Biochemist: A phenylalanine on one of the target's loops marks this site. The target is a Streptomyces lipid/polyisoprenoid-binding YceI-like domain-containing protein, and its partner is a 74-residue minibinder.

Target: METNQDRTAAAPGLGRYAIDPGGSTVTFRTRHVFGLLPVSGSFAIRSGTVDITEPLDASSVSAEIDTASFSTGSRQRDAAVRSPRFLDADRHPLITFTADRLDGTNVLGTLTVCGIARPLSLSIAESTSSTGAFTAVATARVDRTAFGVTASPGMAGRRLDMTVRVRCTRP

Starting binder: SYYMELVRQIIALLQRRLASGAAEGEEAAAQRGLLRYLQRIDAAGKPNEDLDGFMSEEEQESFIAQLEEQERQQ

Folding the sequences together gives this model.
């Protein structure tokens, strides 16, 4: 009865949920050094909310990501990426995502990086609900140059394959 | 400096690999791009912050080991 099949795409219960930062992850993969060096890393979610509505396609998401939380396990790389040449985390402490529309399993929203807002669609791959909570896994591909982050072409990867795993609970 | 020693080792290994034809297609194109980049660093005579940030000493050492292993297969 309680099997892994219960994790298939069932819609969460209606209402407002808070994203649990400690139970959620934002990870990415990219390829540095002219595509020769695969690198994985992460960001931390600072806060967020999800409002699940009827109809489901009018549901909304708002999330804040801590820019300075960027981590790849290399102190030199992480410092370079936090610097004004890349994300400029001191000037832009938050990366934000907002959405107020779903199209099937796609969350149609806006990502803001370095103060530049661009459309971004998150593709929901998994969703699992329980009483008062849900988890979801979504993916997206982000091109850093769309946000003016253009330093070190070739050496720093252009496209990041994002995986977002959220645990959401009722406040 | 040690960074520049590693840079020169990678240049030599890439030149041999590309000359031998062992790399193909997109891999060869990527290695030519890296070779050109490292040759400019070597000509400047000093490391730069991009190399340290995106190809650390540990990553350079690992890349050298991979290229040397591939060369030993021949």
């Amino acid at each position: 009865m309680e099997t892994n099949q219960d994790r298939t795409a069932a819609a969460p219960g209606l209402g407002r949920y808070a994203i649990d930062p400690g139970g959620s992850t934002v990870t990415f993969r990219t390829r540095h050094v002219f595509g020769l060096l695969p690198v994985s890393g992460s960001f931390a979610i600072r806060s967020g909310t999800v409002d699940i509505t009827e109809p489901l396609d009018a549901s909304s998401v708002s999330a804040e990501i801590d820019t300075a939380s960027f981590s790849t396990g290399s102190r030199q790389r992480d410092a370079a990426v936090r610097s004004p040449r890349f994300l400029d985390a001191d000037r832009h402490p938050l990366i934000t995502f907002t959405a107020d529309r779903l199209d099937g399993t796609n969350v149609l929203g806006t990502l803001t990086v370095c103060g530049i807002a661009r459309p971004l669609s998150l593709s929901i791959a998994e969703s699992t609900s329980s009483t008062g909570a849900f988890t979801a896994v979504a993916t997206a591909r982000v091109d850093r140059t769309a946000f003016g982050v253009t330093a070190s072409p070739g050496m720093a990867g252009r496209r990041l394959d994002m995986t977002v795993r959220v645990r959401c609970t009722r406040p | 400096s040690y960074y520049m020693e590693l840079v020169r080792q990678i240049i030599a290994l890439l030149q041999r690999r590309l000359a031998s034809g062992a790399a193909e297609g997109e891999e060869a194109a990527a290695q030519r791009g890296l070779l050109r980049y490292l040759q400019r660093i070597d000509a400047a005579g000093k490391p730069n912050e991009d190399l340290d940030g995106f190809m650390s000493e540990e990553e350079q050492e690992s890349f050298i080991a991979q290229l040397e292993e591939q060369e030993r297969q021949q």

Structural biologist: All the structures and binding effects here are computed, and none is measured.

Biochemist: What is the expected affinity change for the F54Q mutant?

Structural biologist: A large decrease. Binder Phe54, on helix 3, nestles among target His32, Arg77, Val81, Phe86, Met155 and Ala156. Polar glutamine probably suits this largely greasy pocket poorly, and no reliable complex emerges. The start remains the running best.

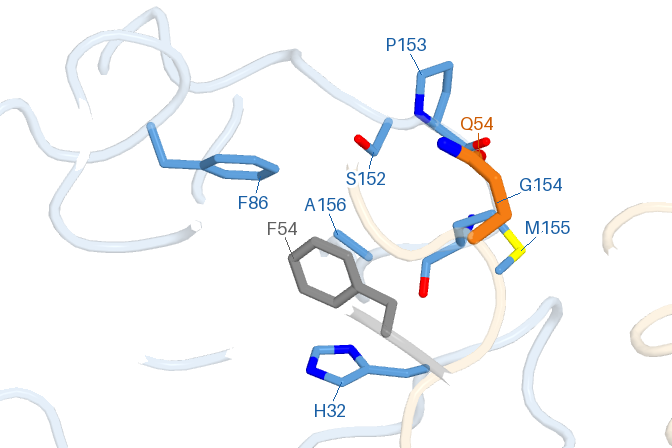
F54Q overlaid on the earlier pose near target His32, Phe86 and Met155, with the old side chain gray, the new orange and target residues blue. Dashes in these pictures mark polar contacts in a single prediction; the text counts only contacts that most of the models share.

Biochemist: Could D52K with E59D cost the binder some grip?

Structural biologist: No, the predicted grip tightens. Binder residue 52 only grazes target Gln76 either way, while shortening Glu59 sacrifices a salt bridge to target Arg77 and most contact with Leu37. The contacts don't explain the gain, but both swaps carry forward.

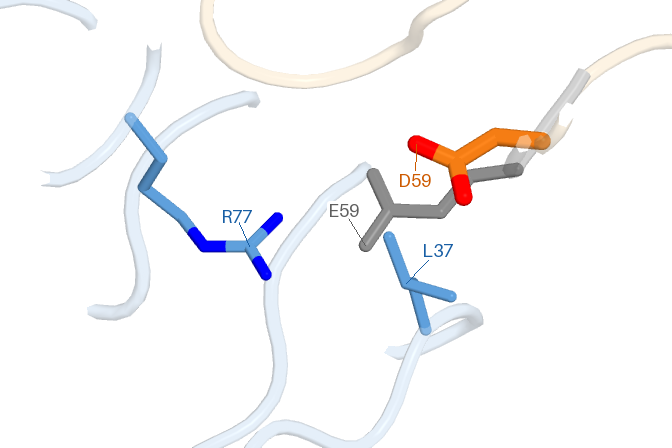
E59D beside target Leu37 and Arg77.

Biochemist: What are Y37F and F54Q together likely to do to binding?

Structural biologist: Likely diminish it greatly. Binder Tyr37 rests against target Phe34 and Met155, but the mutant cannot be placed reliably. F54Q was damaging alone, so this says little about losing the tyrosine's hydroxyl.

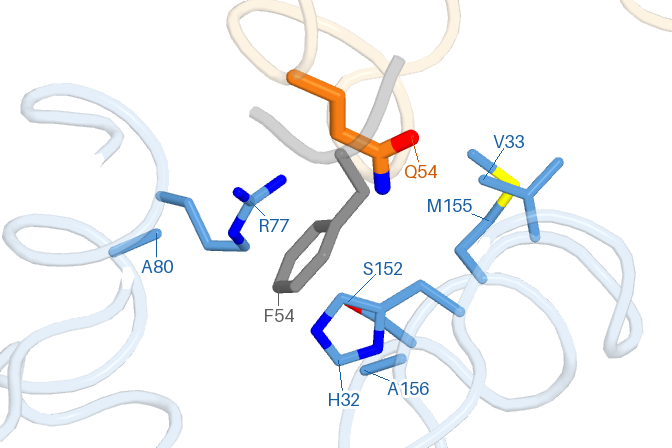
F54Q overlaid on the earlier pose near target His32, Arg77 and Met155.

Biochemist: Tell me whether L34V with Y37N gains or loses affinity.

Structural biologist: It loses much of its predicted affinity. Binder Leu34 covers target Val33, Phe34 and Leu36, a turn from Tyr37 on the binder's helix 2. Shrinking both probably strips away hydrophobic cover, though the mutant's placement is uncertain and neither swap is isolated.

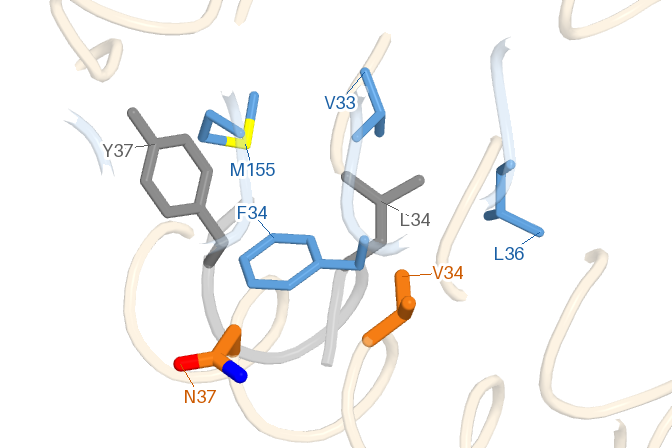
L34V and Y37N beside target Val33, Phe34, Leu36 and Met155.

Biochemist: What affinity change is expected from A30T?

Structural biologist: A large decrease. Binder Ala30 sits against target Phe34 and Leu36. Threonine keeps only Phe34, and binder Leu34 also loses Leu36, although binder Phe63 picks it up. The branched side chain may be too bulky here.

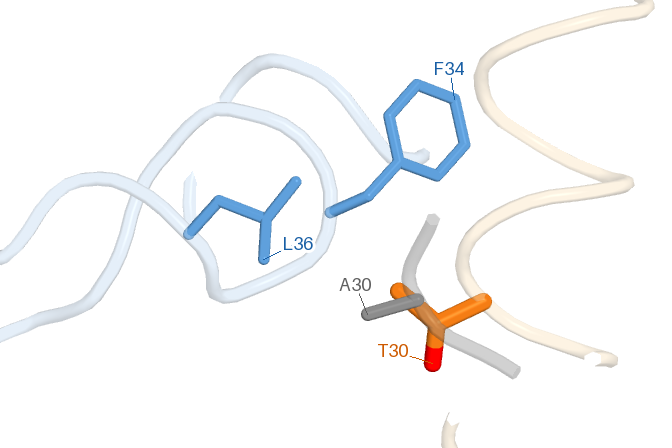
A30T beside target Phe34 and Leu36.

Biochemist: Could A30G loosen the grip?

Structural biologist: No, the modelled grip tightens, and Gly30 joins the running best. It only skims target Phe34 and Leu36, and binder Leu51 loses contact with target Met155. Room at position 30 may matter more than direct packing.

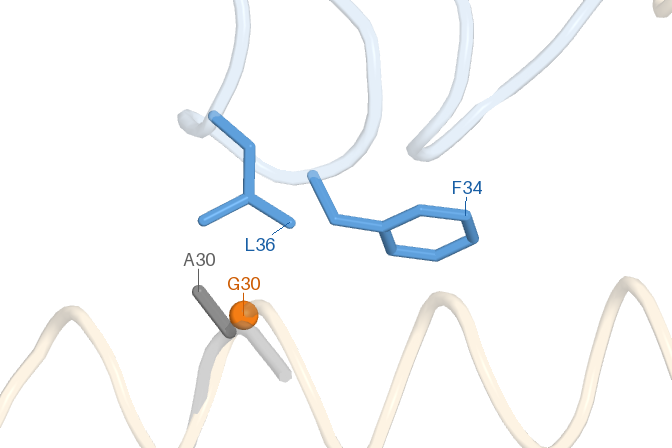
A30G beside target Phe34 and Leu36.

Biochemist: What's D59E likely to do?

Structural biologist: Likely nothing much. Binder Asp59, on helix 4, hardly reaches target Leu37 and Arg77. Glutamate regains the packing and salt bridge, but an exposed ion pair may barely repay the cost of shedding water. Asp59 stays.

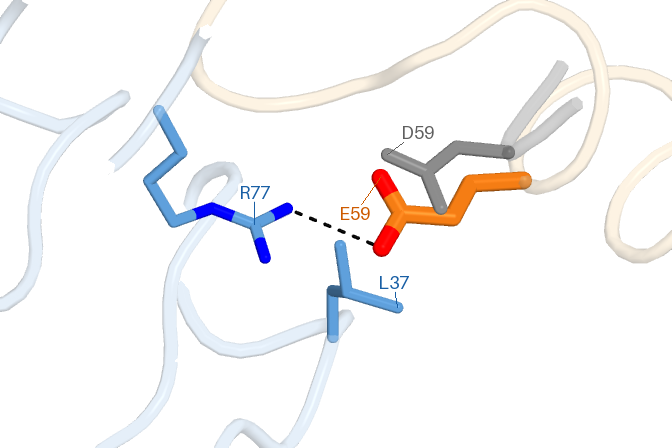
D59E beside target Leu37 and Arg77.

Biochemist: Does L34V with F54V gain or lose affinity?

Structural biologist: It is predicted to lose a great deal. Binder Val34 misses target Leu36. Val54 keeps target Met155 and Ala156 and makes a backbone hydrogen bond to His32, but gives up Arg77, Val81 and Phe86. Binder Gln31, Tyr37 and Asp50 lose contacts too, while Glu57 and Asp59 gain some. The valines probably leave too much space unfilled.

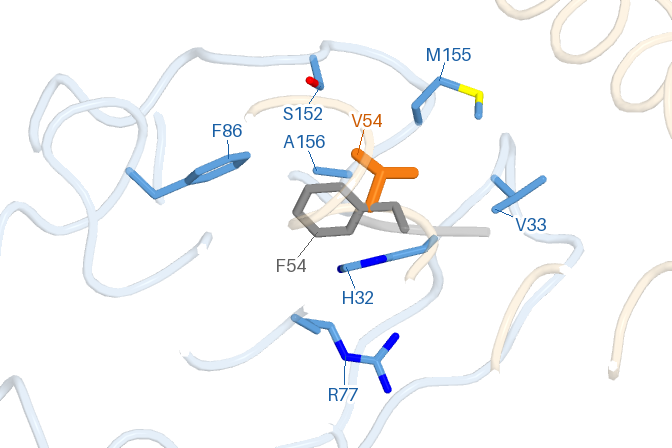
F54V among target His32, Arg77, Phe86, Met155 and Ala156.

Biochemist: What is the expected change for D50E with D59K?

Structural biologist: A steep drop in affinity, with no dependable bound arrangement. Binder Asp50 forms a salt bridge with target Arg85 and a hydrogen bond to Ser152. Longer glutamate might spoil that geometry, or Lys59 might repel target Arg77. Their effects can't be separated.

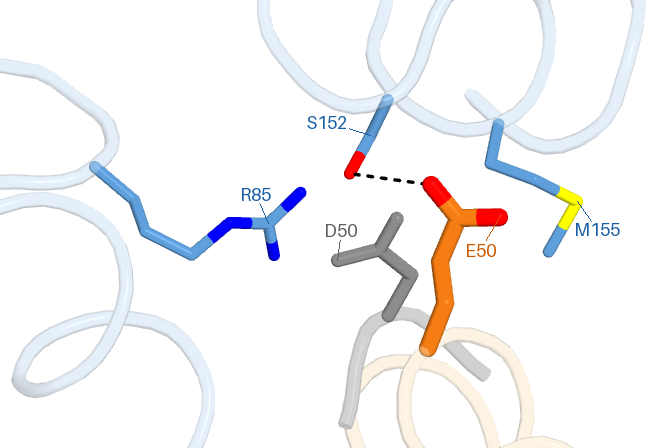
D50E beside target Arg85, Ser152 and Met155.

Biochemist: Could F54W with D59W cost some grip?

Structural biologist: No, the computed grip stays about as before. Binder Trp54 meets the same pocket residues as phenylalanine, and Trp59 lies against target Val33 and Leu37, while binder Asp50 loses its packing against target Ser152. The pocket seems able to hold a larger ring, but neither swap is kept.

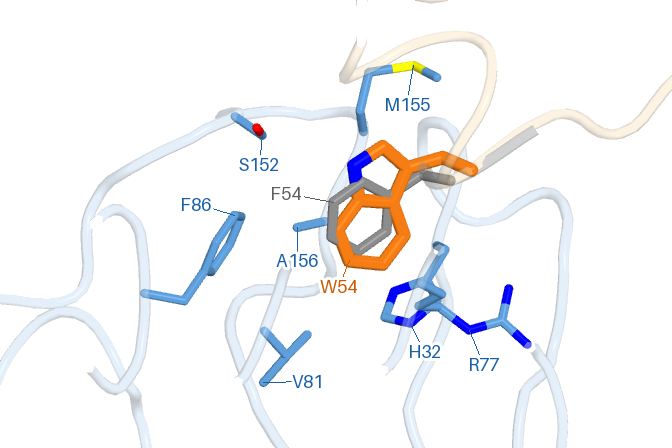
F54W among target His32, Arg77, Val81, Phe86 and Met155.

Biochemist: What's F54W with D59E likely to do to binding?

Structural biologist: Likely diminish it. That is despite Trp54 adding a hydrogen bond to target Ser152 and Glu59 pairing with target Arg77. Binder Asp50 again loses its packing on that serine. Only position 59 differs from the previous mutant, so alongside Trp54, a hydrophobic residue there may serve better than a charged one.

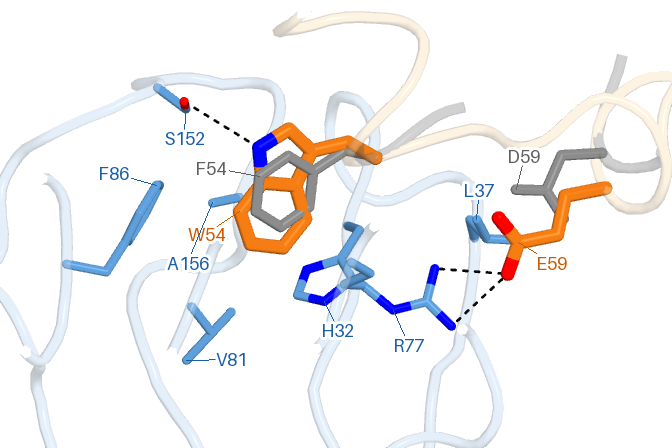
F54W and D59E near target His32, Leu37, Arg77 and Ser152.

Biochemist: Tell me whether G53A gains or loses affinity.

Structural biologist: It gains predicted affinity and becomes the running best. Binder Gly53 brushes target Gln76 and Arg77. Alanine adds a light touch on Ala80, and binder Asp59 settles against target Leu37. Alanine's preference for helices may also steady helix 3.

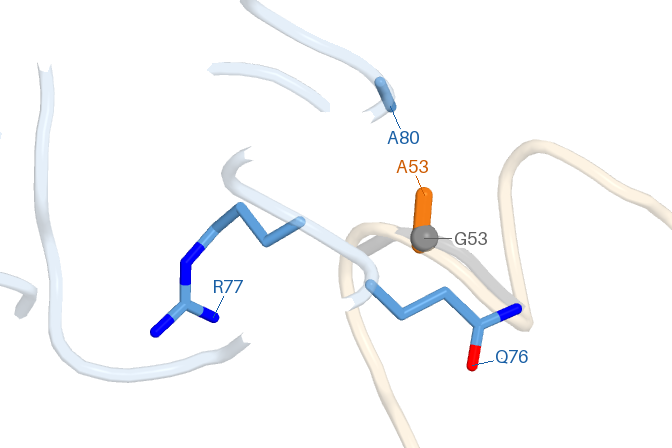
G53A beside target Gln76, Arg77 and Ala80.

Biochemist: What affinity change should we expect from A53V?

Structural biologist: None to speak of. Valine presses more closely on target Gln76 and Arg77, but binder Phe54 loses target Val81. These effects may cancel, and Ala53 stays.

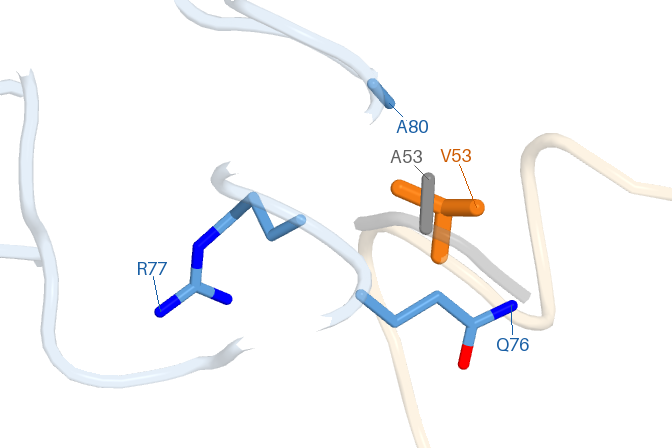
A53V beside target Gln76, Arg77 and Ala80.

Biochemist: Could G30A weaken the binder's hold?

Structural biologist: Yes, the predicted hold loosens. The methyl restores packing against target Phe34 and Leu36, yet glycine again does better and is retained. Perhaps it lets helix 2 sit more comfortably against the target.

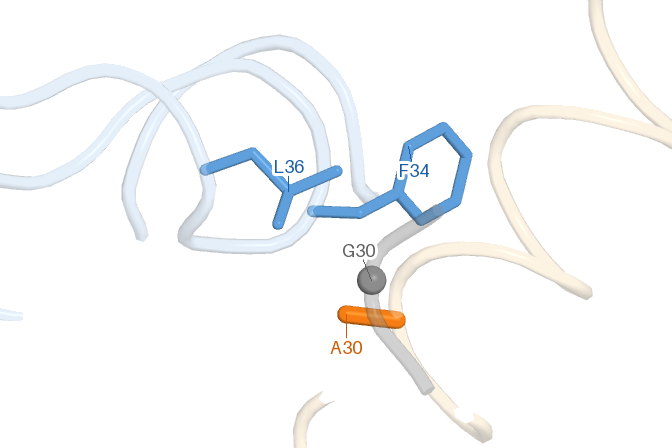
G30A beside target Phe34 and Leu36.

Biochemist: What's F54D likely to do to binding?

Structural biologist: Likely diminish it severely, leaving no trustworthy model of the complex. Aspartate lacks the ring that fills the space among target Val81, Phe86 and Met155, and burying its charge there is probably costly, even with target Arg77 nearby. The running best keeps Phe54.

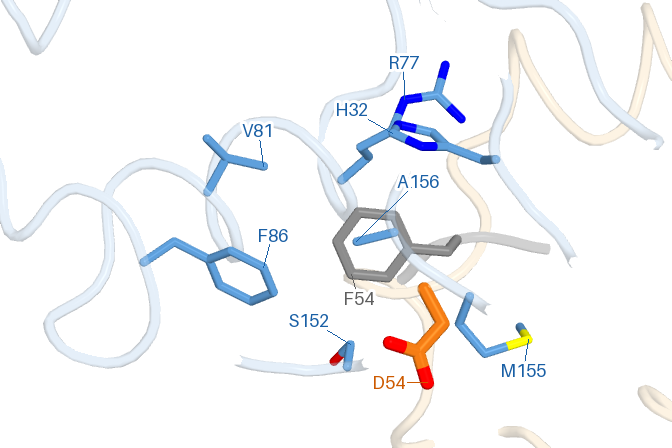
F54D overlaid on the earlier pose near target His32, Arg77, Val81, Phe86 and Met155.

Biochemist: Tell me whether Y3M with D59I gains or loses affinity.

Structural biologist: It gains predicted affinity, and both swaps are kept. Binder residue 3, on helix 1, has no consistent target contact either way. Ile59 meets target Leu37 as aspartate did, and binder Phe63 gains target Val33. Isoleucine is plausibly a better partner for leucine, but neither swap can take sole credit.

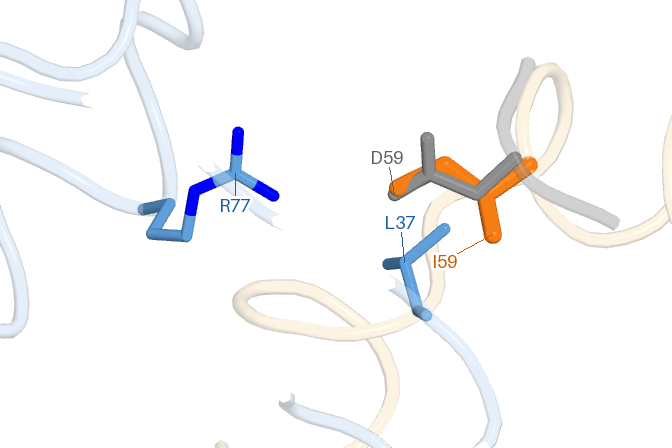
D59I beside target Leu37 and Arg77.

Biochemist: Which design comes out best overall?

Structural biologist: That last mutant, which is predicted to bind far better than the start. Its net changes are Y3M, A30G, D52K, G53A and E59I, and its interface is modelled with confidence.

Final binder: SYMMELVRQIIALLQRRLASGAAEGEEAAGQRGLLRYLQRIDAAGKPNEDLKAFMSEEIQESFIAQLEEQERQQ

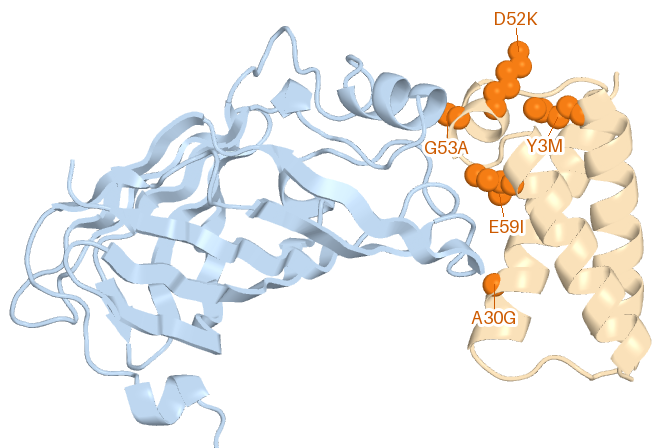
The whole final complex, with the target pale blue, the binder pale orange and the side chains that differ from the start as orange spheres.

Biochemist: So what does this target want from a binder?

Structural biologist: The predictions favor an aromatic anchor at binder position 54, filling the pocket of target His32, Arg77, Val81, Phe86, Met155 and Ala156. Phenylalanine serves well, and tryptophan is tolerated alongside Trp59. Binder Leu34 and Tyr37 lay large hydrophobic surfaces around target Phe34, while binder Gln31, Met55, Ile59 and Phe63 extend the cover over target Val33, Leu36 and Leu37. Binder Asp50 supplies the polar link to target Arg85 and Ser152. Glycine does best at binder position 30, and alanine is enough at 53.

The predictions argue against glutamine or aspartate at binder position 54 and against added bulk at 30. Shrinking Leu34 together with Tyr37 or Phe54 also fares badly, as does combining Glu50 with Lys59. A salt bridge from position 59 to target Arg77 brings no evident benefit, and a hydrophobic side chain looks the better choice there.